The target was a GIY-YIG nuclease family protein from Pelagerythrobacter marinus.

Target sequence: MSVYFMTCRSLGQVKIGHSCNPQRRLETLQSGCPMPLVIEATMRGGRAQEMALHSRFAAHRRQGEWFELTPEIDALITERRRAQNDKWFKRQGLVSELEKAA

Starting nanobody, numbered sequentially along the chain: QVQLQESGGGLVQAGGSLRLSCAASGTTFYAYVMGWYRQAPGKQREWVAGIDLYGDAYYADFVKGRFTISRDNAKNTVFLQMNSLKPEDTAVYYCNRANVALNRIDRPWGKGTQVTVSS

Structure prediction before any mutation:
């Protein structure tokens, strides 16, 4: 279960939700939205973590689980994105040594 | 189905430069982390450089400032500028894309582009 940050940067908005399948959620939402949507970052957690983030950013809520992409929220997303990217590329060095079996 | 096409390889003398290109098909190129990888004969494929959707670049230690990755989202293209090439850089170079937040990488790999650095 992951908390996800799905941004619509052209509209300055971010959806903060949780899902066991964030990719499926993105595909569903993208089919009804002409603007590009991107899951920029995730973190471990479910409803409790999602609710904590919703409470933290309540003053910036626009509609439902969508929030204005304020500098504070953008900084959180960017920090998480960079951490995930750094870990990913370090893992790719290890995975490249093993070359994926599939 | 995503199509990735590498180009720009060739034969170059040590100390020379090459610029590799990776053209991607599809409408969501901007949403992907792009990477360059290489594989020399008899060796495992290894990561060279990566660039996220906002232009933050990452490099393997062996690059040591010699290579620069960049992207042009309007043209669905990622580049690898390779300077100060060494014979040990000889390999087939591949690009690939991933969604890091979702822990997904595209498969299969393309044909790659051969880089050969002579002494």
């Amino acid at each position: 279960m992951s908390v996800y940050f799905m941004t619509c940067r052209s509209l300055g908005q971010v959806k903060i939700g949780h899902s066991c399948n964030p990719q499926r959620r993105l595909e569903t939402l993208q089919s009804g939205c002409p603007m590009p949507l991107v899951i920029e970052a995730t973190m471990r957690g479910g409803r409790a973590q999602e609710m904590a983030l919703h409470s933290r950013f309540a003053a910036h809520r626009r509609q439902g689980e969508w929030f204005e992409l304020t500098p504070e929220i953008d900084a959180l997303i960017t920090e998480r994105r960079r951490a995930q990217n750094d870990k990913w590329f370090k893992r790719q060095g290890l995975v490249s040594e093993l070359e994926k079996a599939a | 189905q995503v199509q990735l096409q590498e180009s720009g390889g060739g034969l170059v003398q040590a100390g020379g430069s090459l610029r590799l290109s990776c053209a991607a098909s599809g409408t969501t190129f901007y949403a992907y982390v792009m990477g360059w990888y290489r594989q020399a004969p008899g060796k495992q494929r290894e990561w060279v450089a990566g660039i996220d959707l906002y232009g933050d670049a990452y490099y393997a230690d062996f690059v040591k400032g010699r290579f620069t990755i960049s992207r042009d989202n309007a043209k669905n293209t990622v580049f690898l500028q390779m300077n100060s090439l060494k014979p040990e850089d000889t390999a087939v170079y591949y690009c690939n894309r991933a969604n890091v937040a979702l822990n997904r990488i595209d498969r299969p790999w393309g044909k790659g582009t051969q880089v050969t650095v002579s002494s």

All structures and binding changes described here were predicted by computation, and none was observed experimentally.

## Mutant 1: Y58K/A101G

The nanobody's Tyr58, in CDR2, lay against the target's helical residues Asn85, Asp86 and Phe89. Its Ala101, in CDR3, touched target Ala41 and made a backbone hydrogen bond to Thr42. The pair was predicted to be neutral, and the starting design remained the parent sequence. In a shifted pose, Lys58 kept only Phe89 and Gly101 hardly reached the target. New CDR1 contacts, including a backbone hydrogen bond to target Ile39, may have compensated.

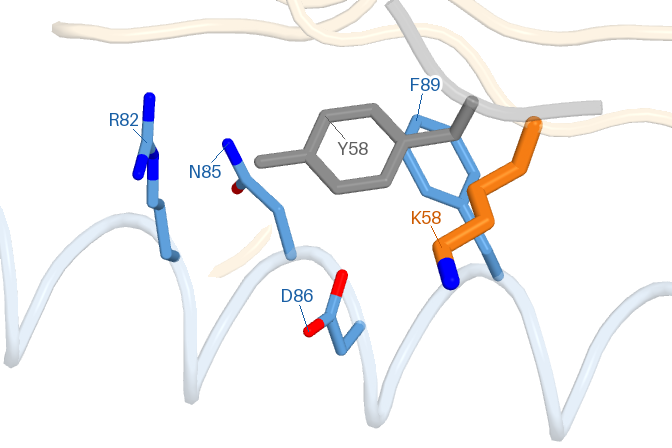
Y58K near target Asn85, Asp86 and Phe89, with the old side chain gray, the new one orange and target residues blue. Each close-up shows one of several predicted models, with close polar atoms joined by dashes; the text follows the consensus of the predictions, so the two can differ.

## Mutant 2: D52S/L102R

Asp52 in CDR2 formed a salt bridge with target Arg81 and a hydrogen bond to Asn85, while Leu102 in CDR3 rested on target Pro22, Gln23 and Ile39. The predicted effect was negative. No reliable pose emerged, but removing a charge pair or putting arginine on a largely nonpolar patch could have been responsible.

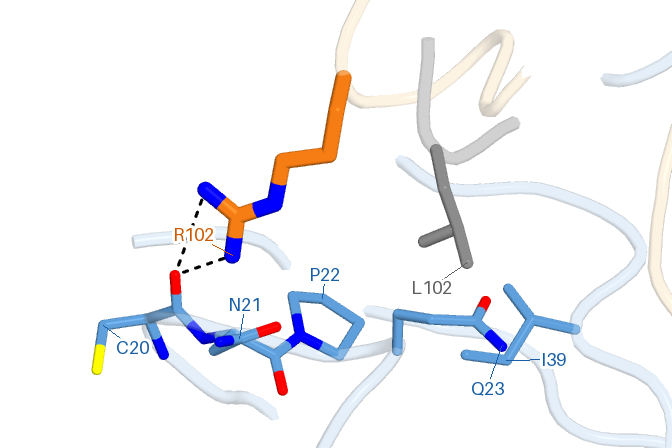
L102R near target Pro22, Gln23 and Ile39.

## Mutant 3: Y58L/N103D

Tyr58 covered target Asn85, Asp86 and Phe89, whereas Asn103 in CDR3 only grazed target Trp88 and Arg91. Predicted binding was essentially unchanged, and neither mutation was kept. Leu58 lost Phe89, while Asp103 gained a hydrogen bond to Trp88 and a salt bridge with Arg91, so loss and gain may have cancelled.

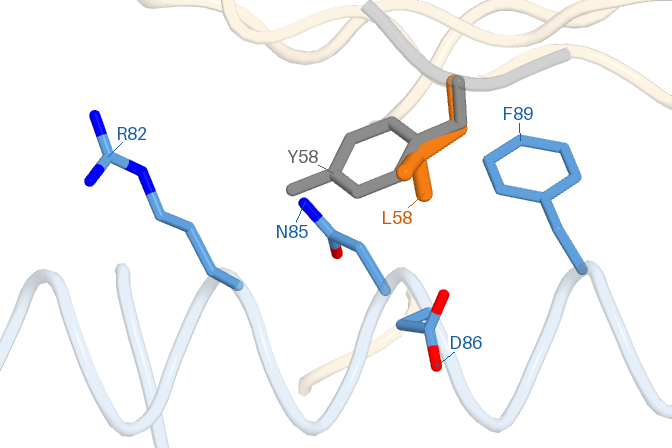
Y58L near target Asn85, Asp86 and Phe89.

## Mutant 4: V33A/A101P

Val33 in CDR1 touched target Phe89, and Ala101 sat against the target strand at Ala41 and Thr42. This mutant was predicted to be beneficial and became the parent sequence. Ala33 still reached Phe89, while Pro101 kept the backbone hydrogen bond and spread across target Ile39, Glu40 and Ala41. Proline's ring plausibly added packing and stiffened CDR3, though its contribution could not be separated from that of V33A.

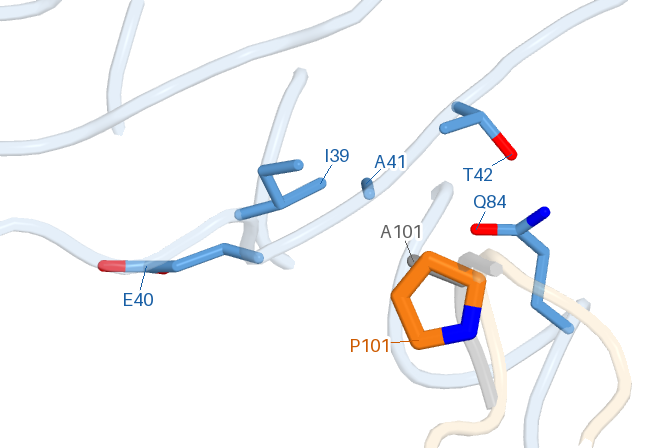
A101P beside target Ile39, Glu40, Ala41 and Thr42.

## Mutant 5: A33H/Y58N/P101R/L102A

Ala33 and Tyr58 met the target helix around Phe89, Pro101 lay along the strand, and Leu102 touched target Pro22 and Gln23. The predicted effect was strongly negative. The nanobody could not be placed with confidence, perhaps because so much nonpolar packing was disturbed at once.

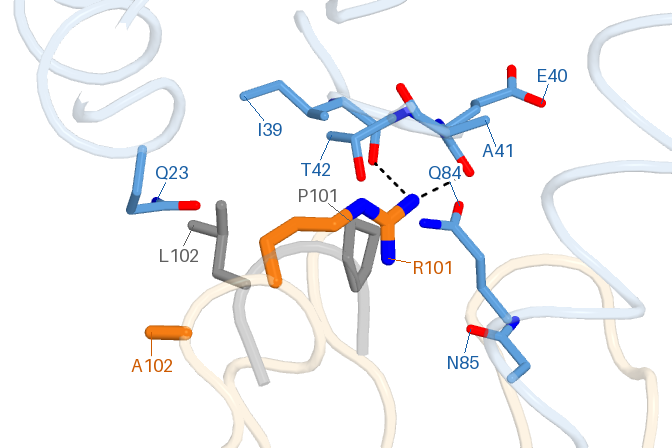
P101R/L102A near target Gln23 and Ile39 through Thr42.

## Mutant 6: Y30K/G50V/L53K/L102K

Tyr30 in CDR1 contacted target Pro36 and Val38. In CDR2, Gly50 skimmed target Phe89 and Leu53 touched Val38 and Arg81, while Leu102 met target Pro22 and Gln23. The combination was predicted to be highly deleterious, and it gave no dependable pose. Lysines probably suited these packing sites poorly, especially near the target's positive Arg81.

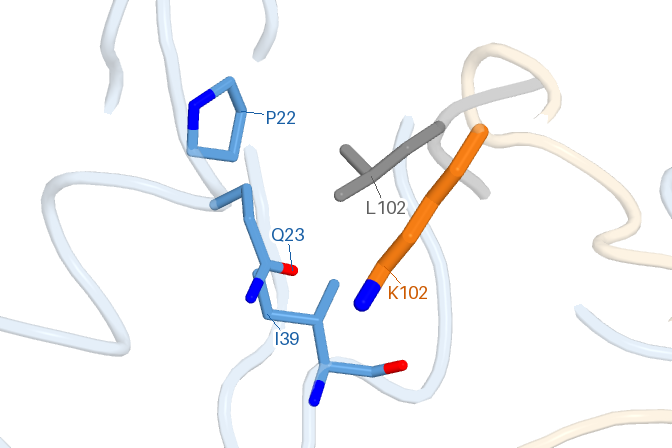
L102K overlaid on the parent's pose, near target Pro22, Gln23 and Ile39.

## Mutant 7: L53G/Y54D

Leu53 rested on target Val38 and Arg81. Its neighbor Tyr54 also lay against Arg81 and hydrogen-bonded to target Arg9 and Glu40. Replacing both had a large negative predicted effect. The pose shifted, Gly53 made no lasting contact, and Asp54 paired with target Arg81 and Arg82. The nanobody's Asp52 and Asp56 lost their salt bridges to Arg81, suggesting that the added acid displaced existing partners while packing was sacrificed.

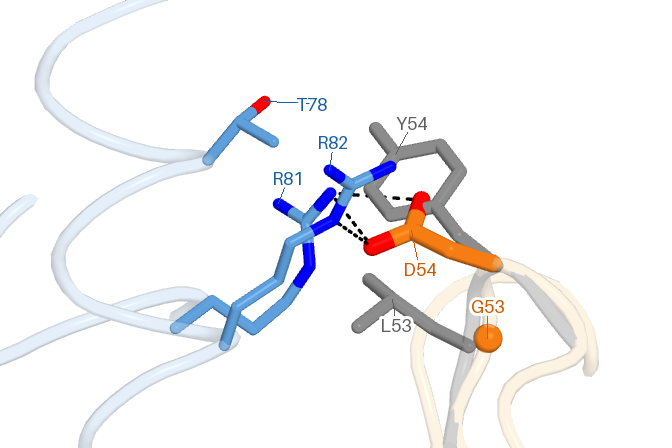
L53G/Y54D near target Arg81 and Arg82, with the parent superimposed.

## Mutant 8: I51M/P101I

Ile51 in CDR2 scarcely reached target Phe89, while Pro101 followed the strand from Ile39 to Thr42. The mutant was predicted to be deleterious. Met51 stayed peripheral, and Ile101 touched only Ile39, without the backbone hydrogen bond. Hydrophobicity alone therefore seemed insufficient at position 101.

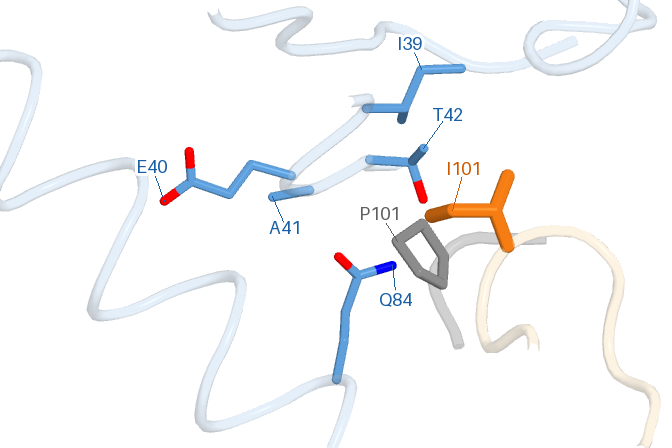
P101I beside target Ile39 through Thr42.

## Mutant 9: L53P/Y54G/N103G/R107E

Leu53 touched target Val38 and Arg81, and Tyr54 engaged target Arg9, Glu40 and Arg81. In CDR3, Asn103 leaned on target Trp88 and Arg107 brushed target Leu98. The predicted effect was strongly positive, and all four mutations entered the parent sequence.

Pro53 kept Arg81, but the other new residues made little or no contact. The pose shifted, bringing the nanobody's Tyr30, Tyr32 and Trp47 onto target Arg9, Val38 and Gln92, respectively, while its Asp52 lost the Arg81 salt bridge. Contacts at the mutated sites did not explain the gain. Proline restricts the backbone and glycine permits unusual turns, so reshaped loops may have seated the nanobody better.

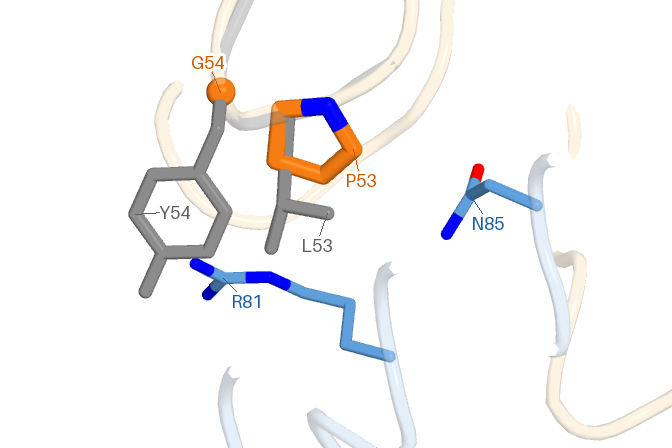
L53P/Y54G near target Arg81 and Asn85, with the parent superimposed.

## Mutant 10: Y32L/L102I

Tyr32 in CDR1 now lay on target Val38, and Leu102 on target Pro22 and Gln23. These mutations were predicted to be strongly deleterious. No trustworthy pose was available to explain this, though both replacements were hydrophobic, hinting that shape mattered at one or both sites.

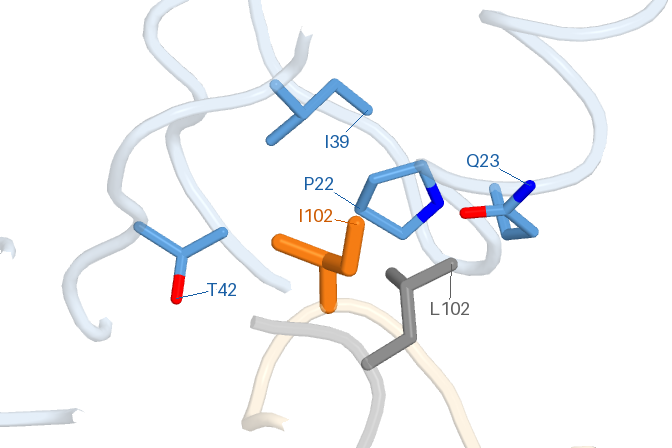
L102I near target Pro22, Gln23 and Ile39.

## Mutant 11: A33L/P53H/V100Q/P101Q

Ala33 touched target Phe89, and Pro53 target Arg81. In CDR3, Val100 nestled among target Gln84, Asn85 and Trp88, and Pro101 met Ala41 and Thr42. The predicted effect was very negative. In a shifted pose, Leu33, His53 and Gln100 all found contacts, but Gln101 lost the hydrogen bond to the strand, and CDR1 contacts with target Arg9 and Val38 disappeared. Those losses probably outweighed the gains.

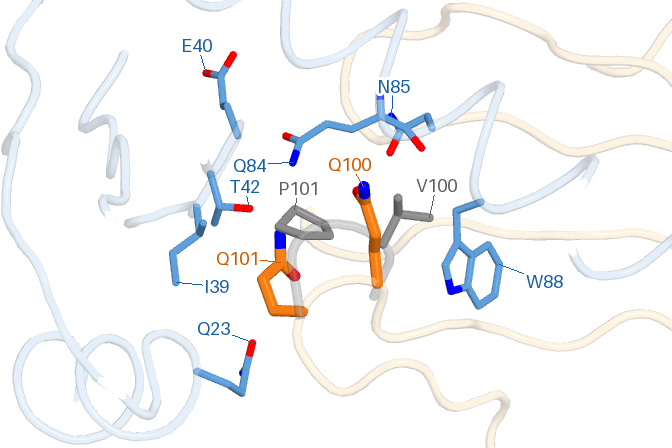
V100Q/P101Q near target Ile39, Thr42, Gln84 and Trp88.

## Mutant 12: Y32I/G103W

Tyr32 contacted target Val38, while Gly103 lay just within reach of target Trp88. This pair was predicted to be severely deleterious, and its pose was uncertain. Losing the aromatic ring, or forcing bulk into a flexible part of CDR3, might have spoiled the fit.

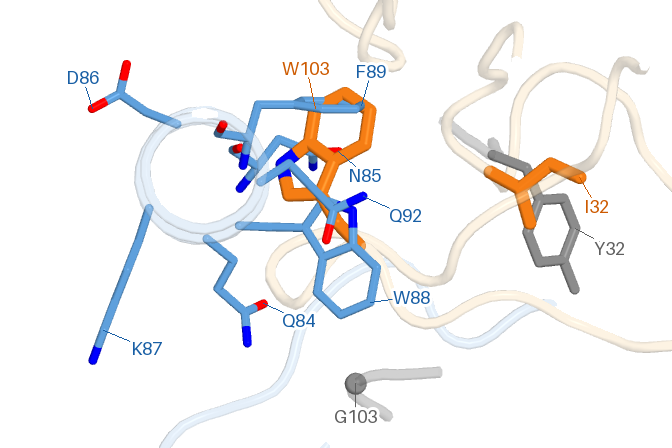
Y32I/G103W overlaid on the parent's pose, with target Gln84, Trp88 and Phe89.

## Mutant 13: A31Y/D52S/D56E/Y58F

Ala31 in CDR1 touched target Val38. Along the target helix, the nanobody's Asp52 met Asn85, its Asp56 paired with Arg82, and its Tyr58 hydrogen-bonded to Asp86. The predicted effect was negative. Tyr31 reached target Arg9 and Glu40, and Ser52 retained Asn85. However, Glu56 lost the salt bridge and Phe58, lacking a hydroxyl, kept only its packing. These polar losses were a plausible cause.

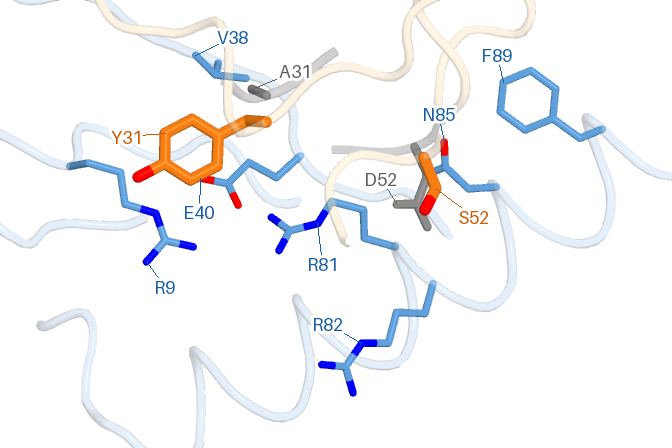
A31Y/D52S near target Arg9, Val38, Glu40 and Asn85.

## Mutant 14: Y30Q/I51W/D52G/D56K

Tyr30 lay against target Arg9, Ile51 grazed target Phe89, and Asp52 and Asp56 engaged target Asn85 and Arg82, respectively. A strongly deleterious effect was predicted. Gln30 disengaged, and Trp51 and Gly52 made only marginal contact. Lys56 formed a salt bridge with target Asp86, which apparently could not repay the losses.

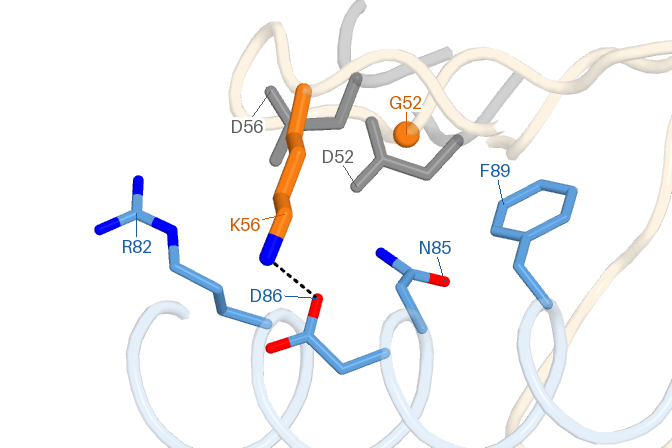
D52G/D56K near target Arg82, Asn85 and Asp86.

## Mutant 15: P53Q/P101A

Pro53 rested on target Arg81, and Pro101 on target Ala41 and Thr42. Removing both prolines had a strongly negative predicted effect. Gln53 kept Arg81 and added a hydrogen bond to target Asn85, and Ala101 kept the backbone bond. Elsewhere, however, Tyr32 left target Val38 and Tyr58 lost its hydrogen bond to target Asp86. One or both prolines may thus have helped position other residues.

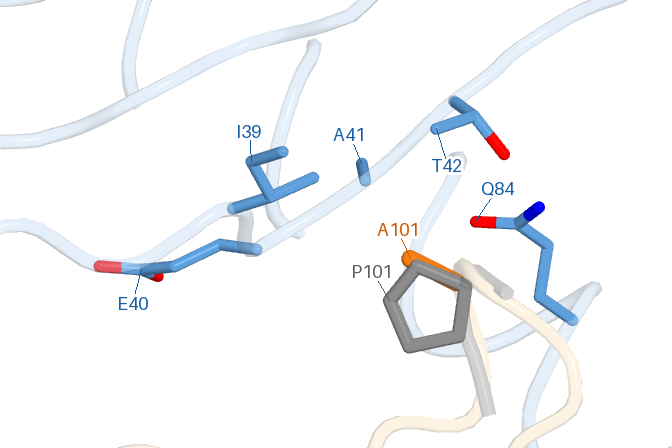
P101A beside target Ala41 and Thr42.

## Mutant 16: A33Y/M34A/D52E/P53F

Ala33 touched target Phe89, which neighboring Met34 only brushed, while Asp52 and Pro53 met target Asn85 and Arg81. The mutant was predicted to be highly deleterious. Tyr33 added target Trp88, Glu52 paired with Arg81, Phe53 reached target Glu40, and Ala34 made no stable contact. The larger side chains may have caused the accompanying shift in pose, which took Tyr30 and Tyr32 off their target partners.

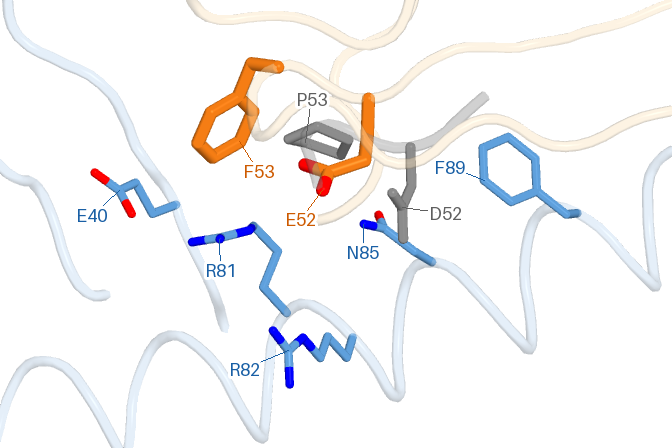
D52E/P53F near target Glu40, Arg81 and Asn85.

## Mutant 17: T28I/A31N/R104I/I105L

Thr28 and Ala31 in CDR1 shared target Val38. In CDR3, Ile105 lay on target Trp88, which Arg104 only skimmed. The predicted effect was sharply negative. Ile28 moved to target Pro36, Asn31 added target Glu40, Ile104 remained peripheral and Leu105 kept Trp88. These modest changes did not explain so large a penalty.

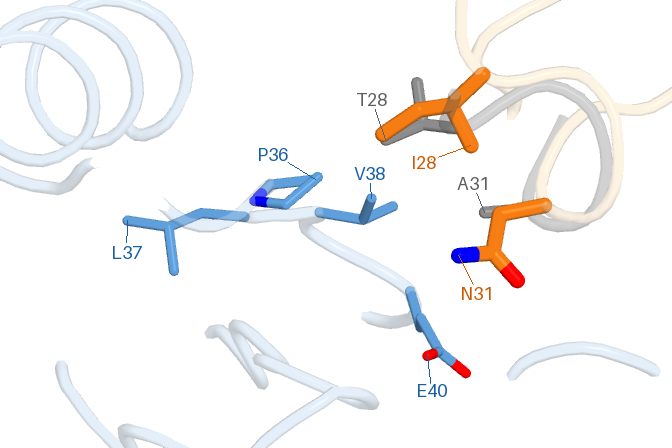
T28I/A31N near target Pro36, Val38 and Glu40.

## Mutant 18: A31K/Y32R/N99Q/V100W

Ala31 and Tyr32 contacted target Val38, Asn99 in CDR3 grazed target Gln23, and Val100 fitted against target Gln84, Asn85 and Trp88. Together the mutations were predicted to be very deleterious. The nanobody adopted a different pose, with Trp100 spanning the target's strand and helix and the other new residues disengaged. Tryptophan may have been too large for valine's site, and charged side chains were probably poor partners for Val38.

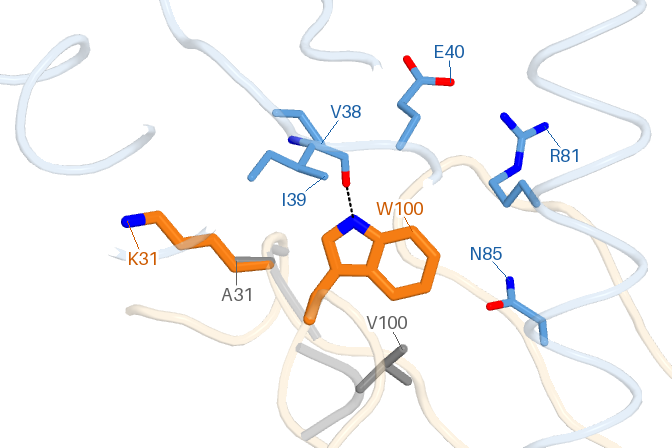
A31K/V100W near target Val38, Ile39, Glu40 and Arg81, with the parent superimposed.

## Mutant 19: Y30R/G54Y/P101A/G103N

Tyr30 touched target Arg9 and Pro101 met target Ala41 and Thr42, while Gly54 and Gly103 made little or no contact. The predicted effect was strongly negative. Arg30 moved to target Pro36, perhaps repelled by Arg9, and Ala101 kept the backbone bond. Tyr54 and Asn103 hydrogen-bonded to target Glu40 and Trp88, but Tyr32 lost target Val38 and Tyr58 its bond to target Asp86. As in mutant 15, local gains seemed to come at the expense of the wider fit.

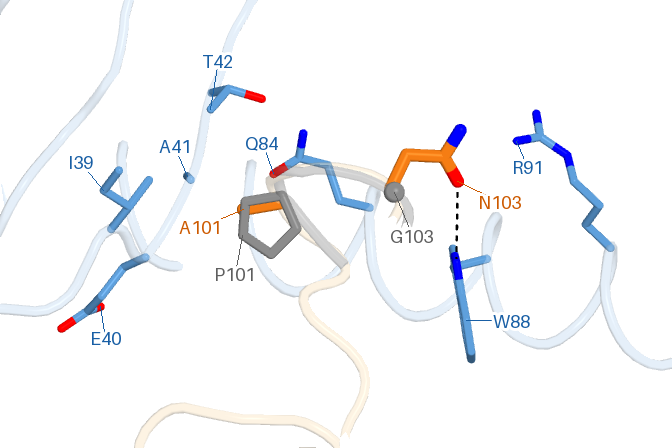
P101A/G103N near target Ala41, Thr42 and Trp88.

## What the predictions favored

The best design was mutant 9, which carried V33A/L53P/Y54G/A101P/N103G/R107E relative to the start and was predicted to bind far better.

Final sequence: QVQLQESGGGLVQAGGSLRLSCAASGTTFYAYAMGWYRQAPGKQREWVAGIDPGGDAYYADFVKGRFTISRDNAKNTVFLQMNSLKPEDTAVYYCNRANVPLGRIDEPWGKGTQVTVSS

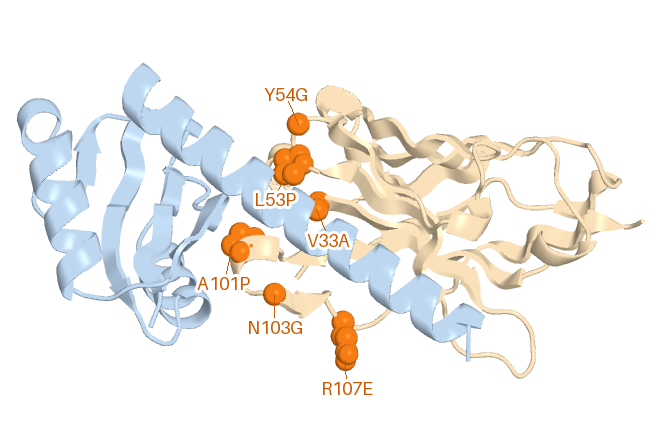
The final complex, with the target pale blue, the nanobody pale orange and side chains that differ from the start as orange spheres.

Along the target helix, the predictions favored compact nonpolar side chains: the nanobody's Ala33 against Phe89, and its Ala98, Val100 and Ile105 against Trp88. Framework Trp47 added aromatic packing on Phe89, and framework Glu46 paired with target Lys100. CDR2 supplied polar partners, with Asp52, Asp56 and Tyr58 meeting target Asn85, Arg82 and Asp86, respectively, although Tyr58 had been replaceable in early neutral mutants.

Away from that helix, the favored design placed Pro101 on the target strand with a backbone hydrogen bond to Thr42, Leu102 on target Pro22 and Gln23, and the rings of Tyr30 and Tyr32 on target Arg9 and Val38. Pro53, Gly54 and Gly103 probably supported this fit through loop shape. Because mutations always came in groups, each individual preference remained an inference.

The predictions disfavored mutants that replaced the nanobody's Tyr32, Asp52, Asp56, Leu102 or either acquired proline, added bulk at positions 33 or 100, or put positive charges on nonpolar packing sites. An extra hydrogen bond or salt bridge was not enough to improve predicted binding when the surrounding packing was lost.